# Mutating a minibinder against a Streptomyces PAS domain protein

The target was a PAS domain-containing protein from an unclassified Streptomyces, possibly represented here by a single domain. Its binding site combined a helical segment, neighbouring strands and loops, with both nonpolar and charged side chains.

Target sequence: MTDVPPARPTAPATADATTEPLGGCPASYAQDVLREAVEAVVVADRGGVIRAWNPSAARMFGYSAAEAVGRSVDLIVAQELRTAHWDGYRHAVSRGVMAEPGKLAAAPAVRKDGTRLSVEFHATLLHDDRGRVYGVAAVLREVTADAE

Starting binder sequence: MFDSLKDAIKYAIENNKDDLISVDVDESKAPYSKKELNKLYRELKGDPDDDRYEVYLYPYYNDKDEKVYLLSIYRRR

Predicted complex (target, then binder):
């Protein structure tokens, strides 16, 4: 149960309410949404290690999922942001609060080829069934409209 | 640390750091959108049509558990 790579799609539990994470939504729909999302989706654990990296994140940042998963989110954090990002990250996972929850944020990021990009994103804390923070999810898009 | 966004921006302009500057700003005003922030920077710099700059306010809790904003200004190449 605790380490279940690819177990969820192949061995679904009973479809009663205890196994449905989104009010009856099958888990395969949630995975399909992440795969097909136009926006980049990056999920990291409490230590900032990347655990999910959808195809749009691969296109946006230039790292495949195989390259990104298991790496620190520092992979894409602009150098000038790193101290503030990690201070905020540690606070968020230990105290269970984001500085501006639910608000769209903008930041510089860095691609695999070293080029910079502007992203707008929402970040949210992921909670287990006991209310403990186990990770952070970010949904990001590249901001190119301001350059025009 | 600066008590106002405008003072932080004026400091950045006066110190002639066009490529990259980062300073903490205490939250004393409502956050601006990215577009509003860029417009404010250009107006204070005295050239409202200069679109070479990306200006960010990044909210975080610092190592003293204070909510602050990192003001980041980057000049595009």
């Amino acid at each position: 149960m605790t380490d279940v790579p690819p177990a969820r799609p192949t061995a679904p539990a009973t479809a009663d309410a205890t196994t449905e994470p989104l009010g009856g939504c099958p888990a395969s729909y949630a995975q399909d949404v992440l795969r097909e999302a136009v926006e980049a989706v990056v999920v990291a654990d409490r230590g900032g290690v990347i655990r999910a990296w959808n195809p749009s994140a691969a296109r946006m940042f230039g790292y495949s999922a195989a390259e990104a998963v298991g790496r620190s989110v520092d992979l894409i954090v602009a150098q000038e942001l790193r101290t503030a990002h990690w201070d905020g990250y540690r606070h968020a996972v230990s105290r269970g609060v984001m500085a501006e929850p639910g608000k769209l944020a903008a930041a510089p990021a860095v691609r695999k080829d070293g080029t910079r990009l502007s992203v707008e994103f929402h970040a949210t804390l992921l909670h287990d069934d006991r209310g403990r923070v186990y990770g952070v999810a970010a949904v990001l898009r590249e901001v190119t409209a301001d350059a025009e | 640390m600066f008590d106002s966004l405008k003072d932080a921006i004026k400091y950045a302009i006066e110190n002639n750091k066009d490529d990259l500057i980062s300073v903490d700003v205490d939250e004393s005003k409502a956050p601006y959108s990215k577009k509003e922030l860029n417009k404010l920077y250009r107006e204070l710099k005295g050239d409202p049509d200069d679109d070479r700059y990306e200006v960010y306010l990044y909210p975080y809790y610092n190592d003293k558990d204070e909510k602050v904003y990192l003001l980041s200004i980057y000049r595009r190449r």

All structures and binding outcomes here were computed, not measured. Each round mutated the running best and was compared with it. Residues numbered up to 77 belong to the binder, and all higher numbers refer to the target.

## Round 1

D51T, in a binder loop, was predicted to be beneficial and was carried forward. It replaced an acidic side chain with a neutral one, but neither touched the target consistently, so the contacts did not explain the gain.

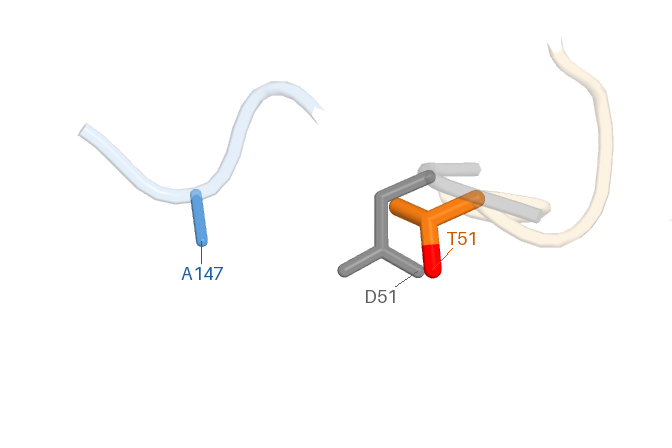
D51T near target A147, with the old side chain in gray, the new one in orange and the target's residues in blue. These views use one predicted model apiece and draw its polar contacts as dashes; the discussion ignores those that don't recur across predictions.

## Round 2

L37A, in the binder's second helix, was predicted to destabilize the complex strongly and was discarded. Neither residue made a lasting target contact, although binder Y58 lost its packing against target A107. The larger leucine may have supported the binder's own fold, and through it the binding surface.

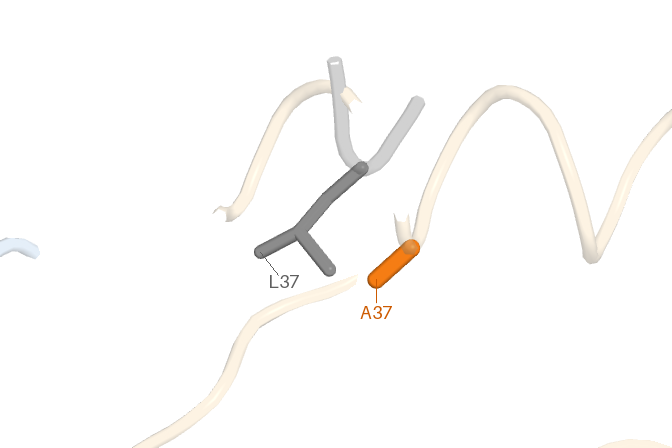
L37A, with no target residue close enough to be drawn.

## Round 3

With S22K in the first strand and Y56L in the second, predicted affinity was much lower, and both were dropped. Y56 had rested on target A106, A107, P108 and S118 and hydrogen-bonded to S118, whereas leucine here reached only A106. Position 22 made no steady contact in either form, and binder K67 lost its salt bridge to target E100. The paired change left the responsibility unresolved.

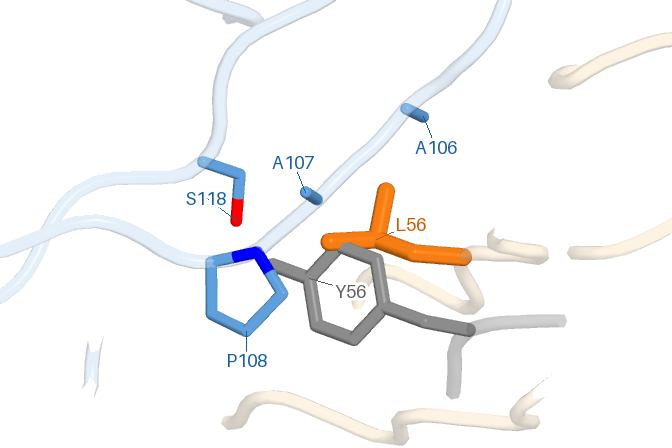
Y56L beside target A106, A107, P108 and S118.

## Round 4

E27A in a loop, with K34H and N38Q in the second helix, was predicted to stabilize the complex, and this variant became the running best. H34 settled against target A106, which lysine had only grazed, while Q38 gave up the asparagine's contact with D146. Position 27 stayed clear of the target. Binder E54 also gained a salt bridge to target R116. The new contacts may have helped, but no single mutation could be credited.

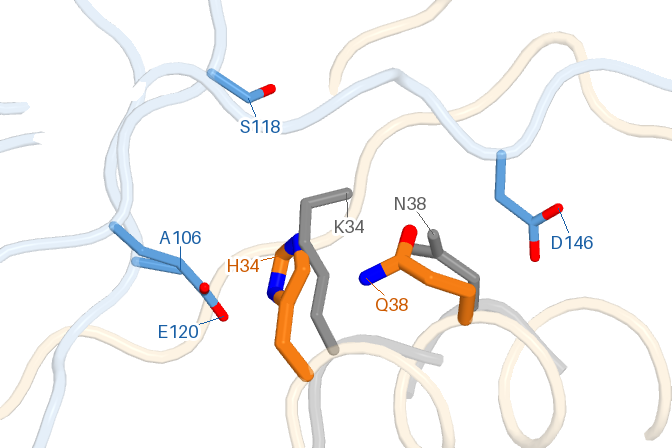
K34H and N38Q with target A106, S118, E120 and D146.

## Round 5

S22N, Y56M and Y69K, spread over three strands, were together predicted to be strongly deleterious and were rejected. N22 gained a hydrogen bond to the backbone of target E80. M56 kept the tyrosine's packing partners without its hydrogen bond, and K69 replaced Y69's packing and hydrogen bond at target E100 with a salt bridge. The E54–R116 bridge disappeared, as did the contact of binder D65 with target H91. The new polar interactions apparently did not offset the losses.

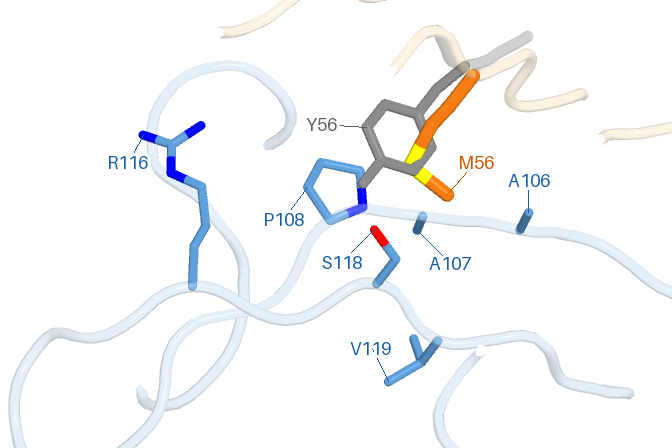
Y56M among target A106, A107, P108 and S118.

## Round 6

E54R, in the second strand, lowered predicted affinity and was not kept. The charge reversal removed the salt bridge to target R116; arginine instead lay against A145 and paired with E148. Binder Y56 also lost contact with A106. One salt bridge was evidently no substitute for the other in this arrangement.

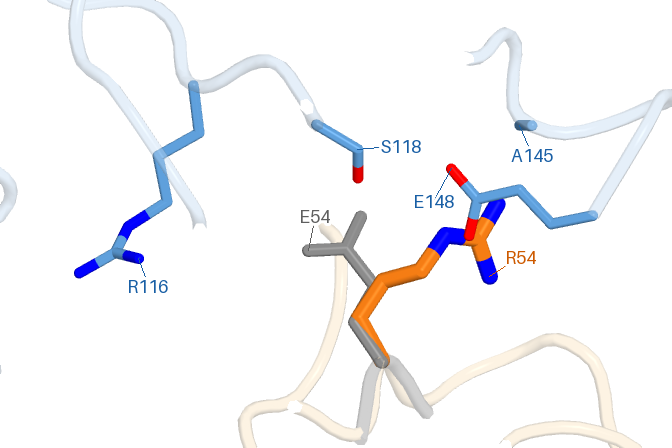
E54R with target R116, A145 and E148.

## Round 7

P59M and Y69L, in the second and third strands, were predicted to destabilize the complex markedly, leaving the running best unchanged. M59 kept the proline's contact with target E100 and added A99. L69, lacking the tyrosine's reach and hydroxyl, neither packed against E100 nor hydrogen-bonded to it. That loss was a plausible cause, though replacing proline could also have altered the strand's shape.

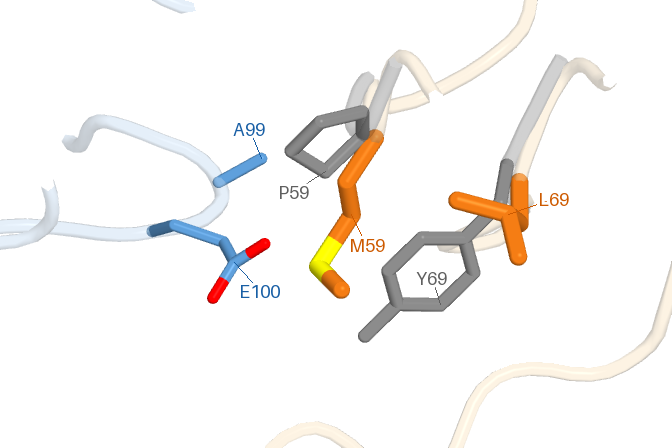
P59M and Y69L beside target A99 and E100.

## Round 8

Combining Y56L with S72T, in the third strand, raised predicted affinity and gave a new running best. This time leucine covered target A106, A107, P108 and S118, losing only the tyrosine's hydrogen bond. T72 lightly touched E80, as serine had, and also P108. Elsewhere, binder H34 moved from A106 to V143, Y58 regained A107, and E54 exchanged its R116 salt bridge for a hydrogen bond to the A145 backbone.

The contrast with round 3 suggested that leucine could suit this largely nonpolar patch, depending on the surrounding sequence. Its contribution was not separated from that of T72.

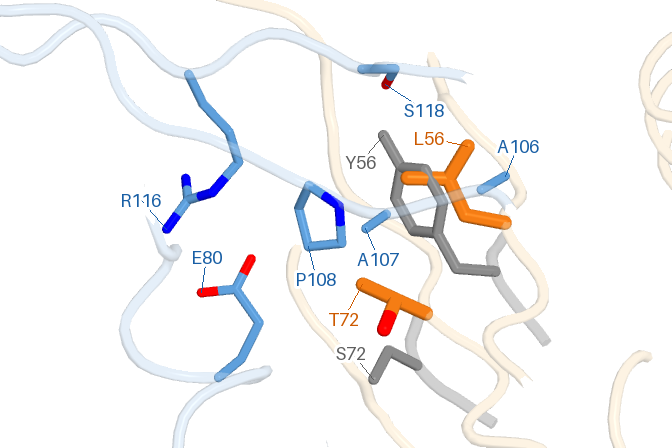
Y56L and S72T with target E80, A106, A107, P108 and S118.

## Round 9

Q38K in the second helix, with L70F and Y74R in the third strand, was predicted to be highly deleterious, and the set was discarded. Position 38 switched from target A145 to E148, and F70 added E80 to the leucine's contacts with L81 and A84. R74 kept a hydrogen bond to S118 but lost the one to its backbone, and placed a positive charge beside target R116. Repulsion there may have contributed, along with the loss of the L20–E80, H34–V143 and E54–A145 interactions.

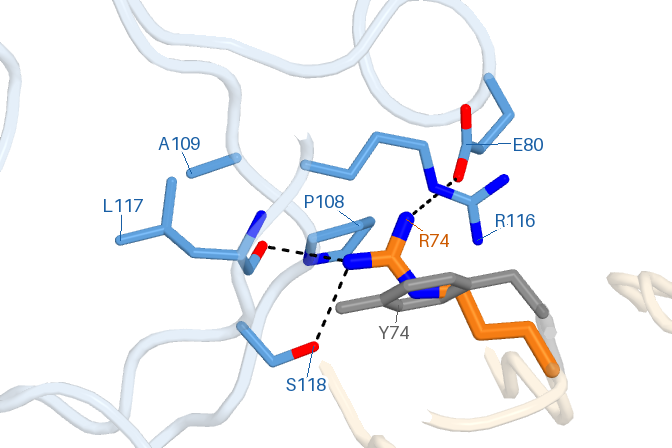
Y74R near target R116, L117 and S118.

## Round 10

E54R, applied to the updated running best, gave much lower predicted affinity and was rejected. Glutamate had packed against target T144 and A145 and hydrogen-bonded to the A145 backbone. Arginine instead paired with E120, close to the like-charged R141. The binder shifted, with L56 leaving A107 and picking up L104 and A105. As in round 6, the long, positive side chain found an acidic partner, apparently at the expense of the existing fit.

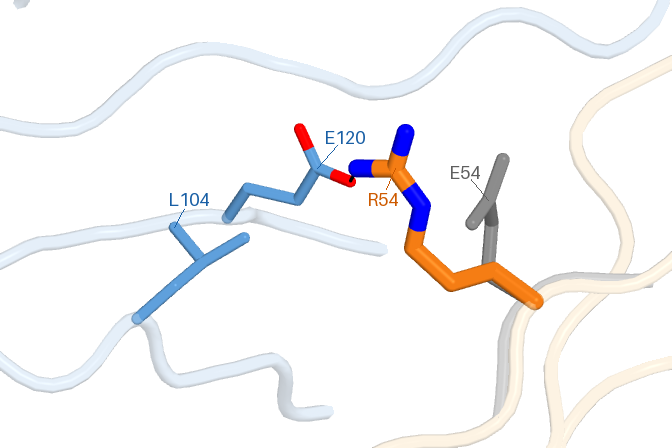
E54R with target L104 and E120, showing the old binder laid onto the new pose.

## Round 11

L57F, Y58E and Y60I, all in the second strand, were predicted to be severely deleterious and were dropped. No reliable binding pose emerged, so new contacts could not be assigned. Previously, L57 had formed a backbone-to-backbone hydrogen bond with target A106, Y58 had nestled among L81, A84, H85, A107 and F121, and Y60 had rested on A84 and D87. Placing a charge in the mostly nonpolar pocket around position 58 was probably costly, although that change was not isolated.

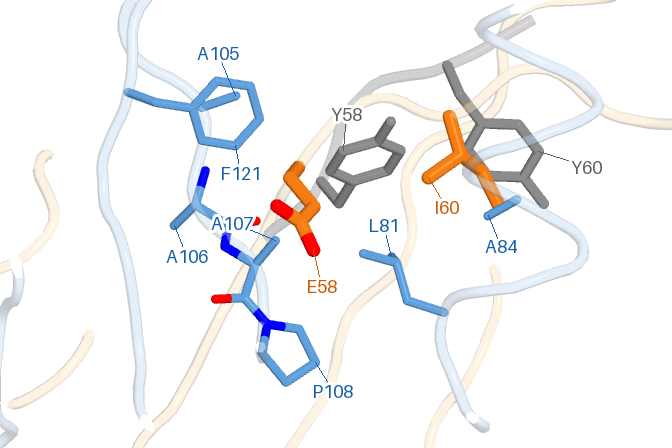
Y58E and Y60I near target L81, A84, A107 and F121, with the variant laid onto the earlier design's pose.

## Round 12

S22K and the loop mutation R76K were predicted to destabilize the complex, and neither was retained. K22 packed against target E80 and hydrogen-bonded to its backbone, where serine had only brushed it, and K76 preserved the salt bridge to D146. However, binder E54 lost its hold on A145 and K67 lost its bridge to E100. These indirect losses may have outweighed the local gain.

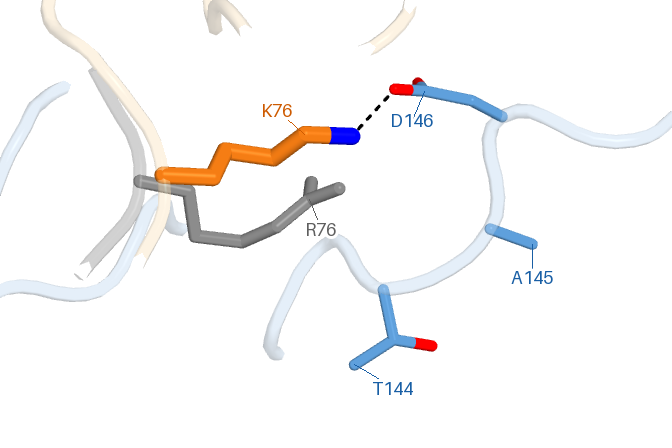
R76K beside target T144, A145 and D146.

## Round 13

Predicted affinity fell sharply with Y58S, which was discarded. Serine merely grazed target A106, abandoning the tyrosine's contacts with L81, A84, H85, A107 and F121, and binder L70 lost A84. As a lone mutation, it pointed directly to the importance of Y58, probably because the large ring filled the space between the target's helix and strands.

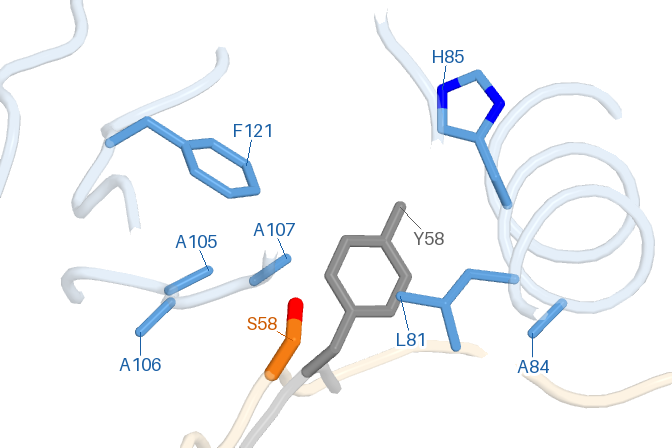
Y58S among target L81, A84, H85, A106, A107 and F121.

## Round 14

Y58F, Y69Q and R76K were jointly predicted to be deleterious, so the running best stood. F58 touched target A105 and F121 but no longer L81, A84, H85 or A107. Q69 made only slight contact with E100, and K76 lost the bridge to D146. The E54–A145 interactions and K67–E100 bridge also vanished. Phenylalanine did not reproduce the tyrosine's packing here, but the cost could not be assigned to the missing hydroxyl alone.

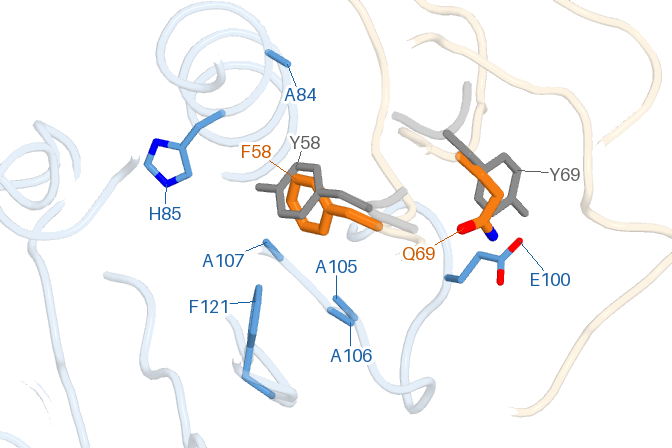
Y58F and Y69Q with target A84, H85, E100, A105 and F121.

## Round 15

Y58Q was predicted to destabilize the complex greatly and was not adopted. Glutamine only skimmed target A105, A106, A107 and F121, while binder Y60 lost D87 and L70 lost L81. Although longer than serine, this flexible polar side chain seemed equally unable to replace the ring or support the neighbouring helix contacts.

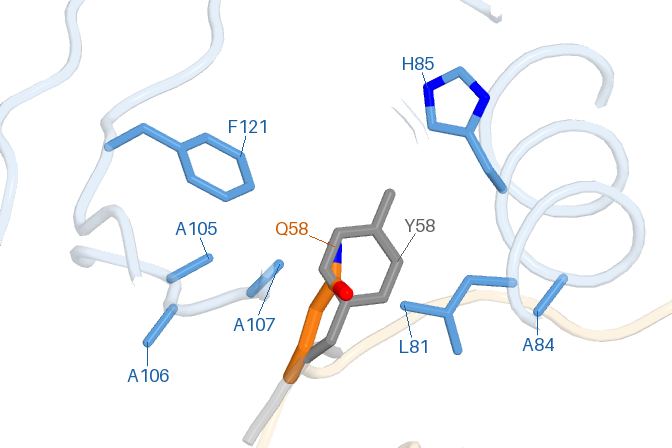
Y58Q with target L81, A84, H85, A107 and F121.

## Round 16

The reversion T51D, together with E54L, reduced predicted affinity and was rejected. T51 had by now come to rest against target D146, and aspartate lost that contact, possibly through charge repulsion. L54 gave up T144 and A145, including the backbone hydrogen bond, and only brushed S118 and V143. Binder H34 also left V143. The result agreed with round 1, though either mutation could have contributed.

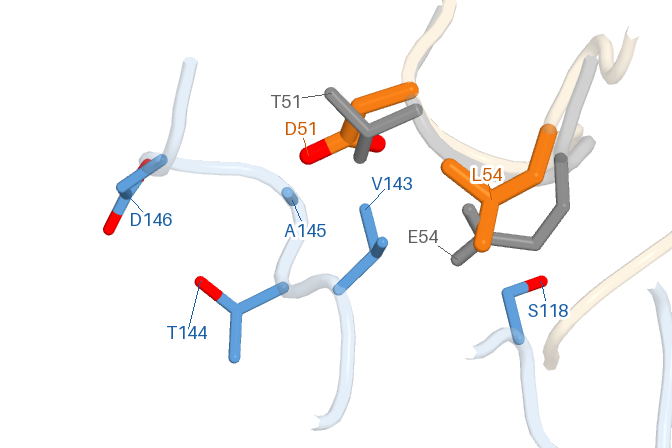
T51D and E54L with target S118, V143, T144, A145 and D146.

## Final design and target preferences

The best design overall came from round 8 and carried E27A, K34H, N38Q, D51T, Y56L and S72T. Its predicted affinity was much higher than the starting design's, and its interface was modelled with confidence.

Final binder sequence: MFDSLKDAIKYAIENNKDDLISVDVDASKAPYSHKELQKLYRELKGDPDDTRYEVLLYPYYNDKDEKVYLLTIYRRR

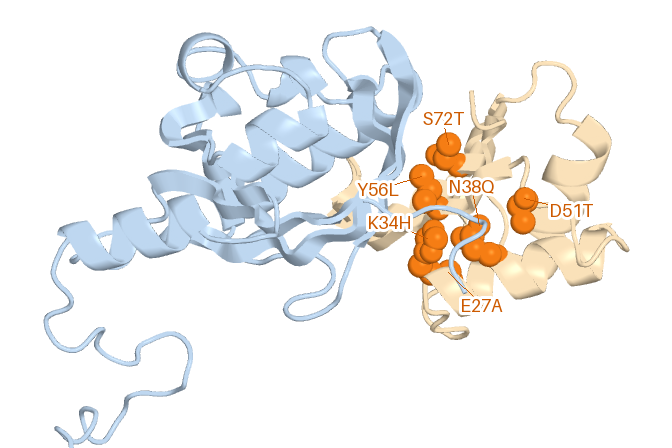
The final complex, with the target in pale blue, the binder in pale orange and side chains that differ from the start as orange spheres.

The predictions favored an interface centred on the binder's second strand. Position 58 called for tyrosine in the pocket formed by target L81, A84, H85, A107 and F121. Beside it, L57 supplied a backbone hydrogen bond to A106, and position 56 accommodated leucine or tyrosine over A106, A107, P108 and S118. Y60, Y61 and L70 extended the packing along the target helix, though they were never tested individually.

Around this core, the favored designs kept tyrosine at 69 for target E100 and at 74 for R116 and S118, although substitutions at both were only tried in combinations. Glutamate at 54 and neutral threonine at 51 suited the loop spanning target T144 to D146. Binder D65, K67 and R76 formed salt bridges with target R95, E100 and D146, respectively.

The predictions argued against small or flexible polar residues at 58, arginine at 54, alanine in place of L37 and, less certainly, a positive charge at 74 beside target R116. Added salt bridges or hydrogen bonds did not improve predicted binding in the variants that disturbed the established fit.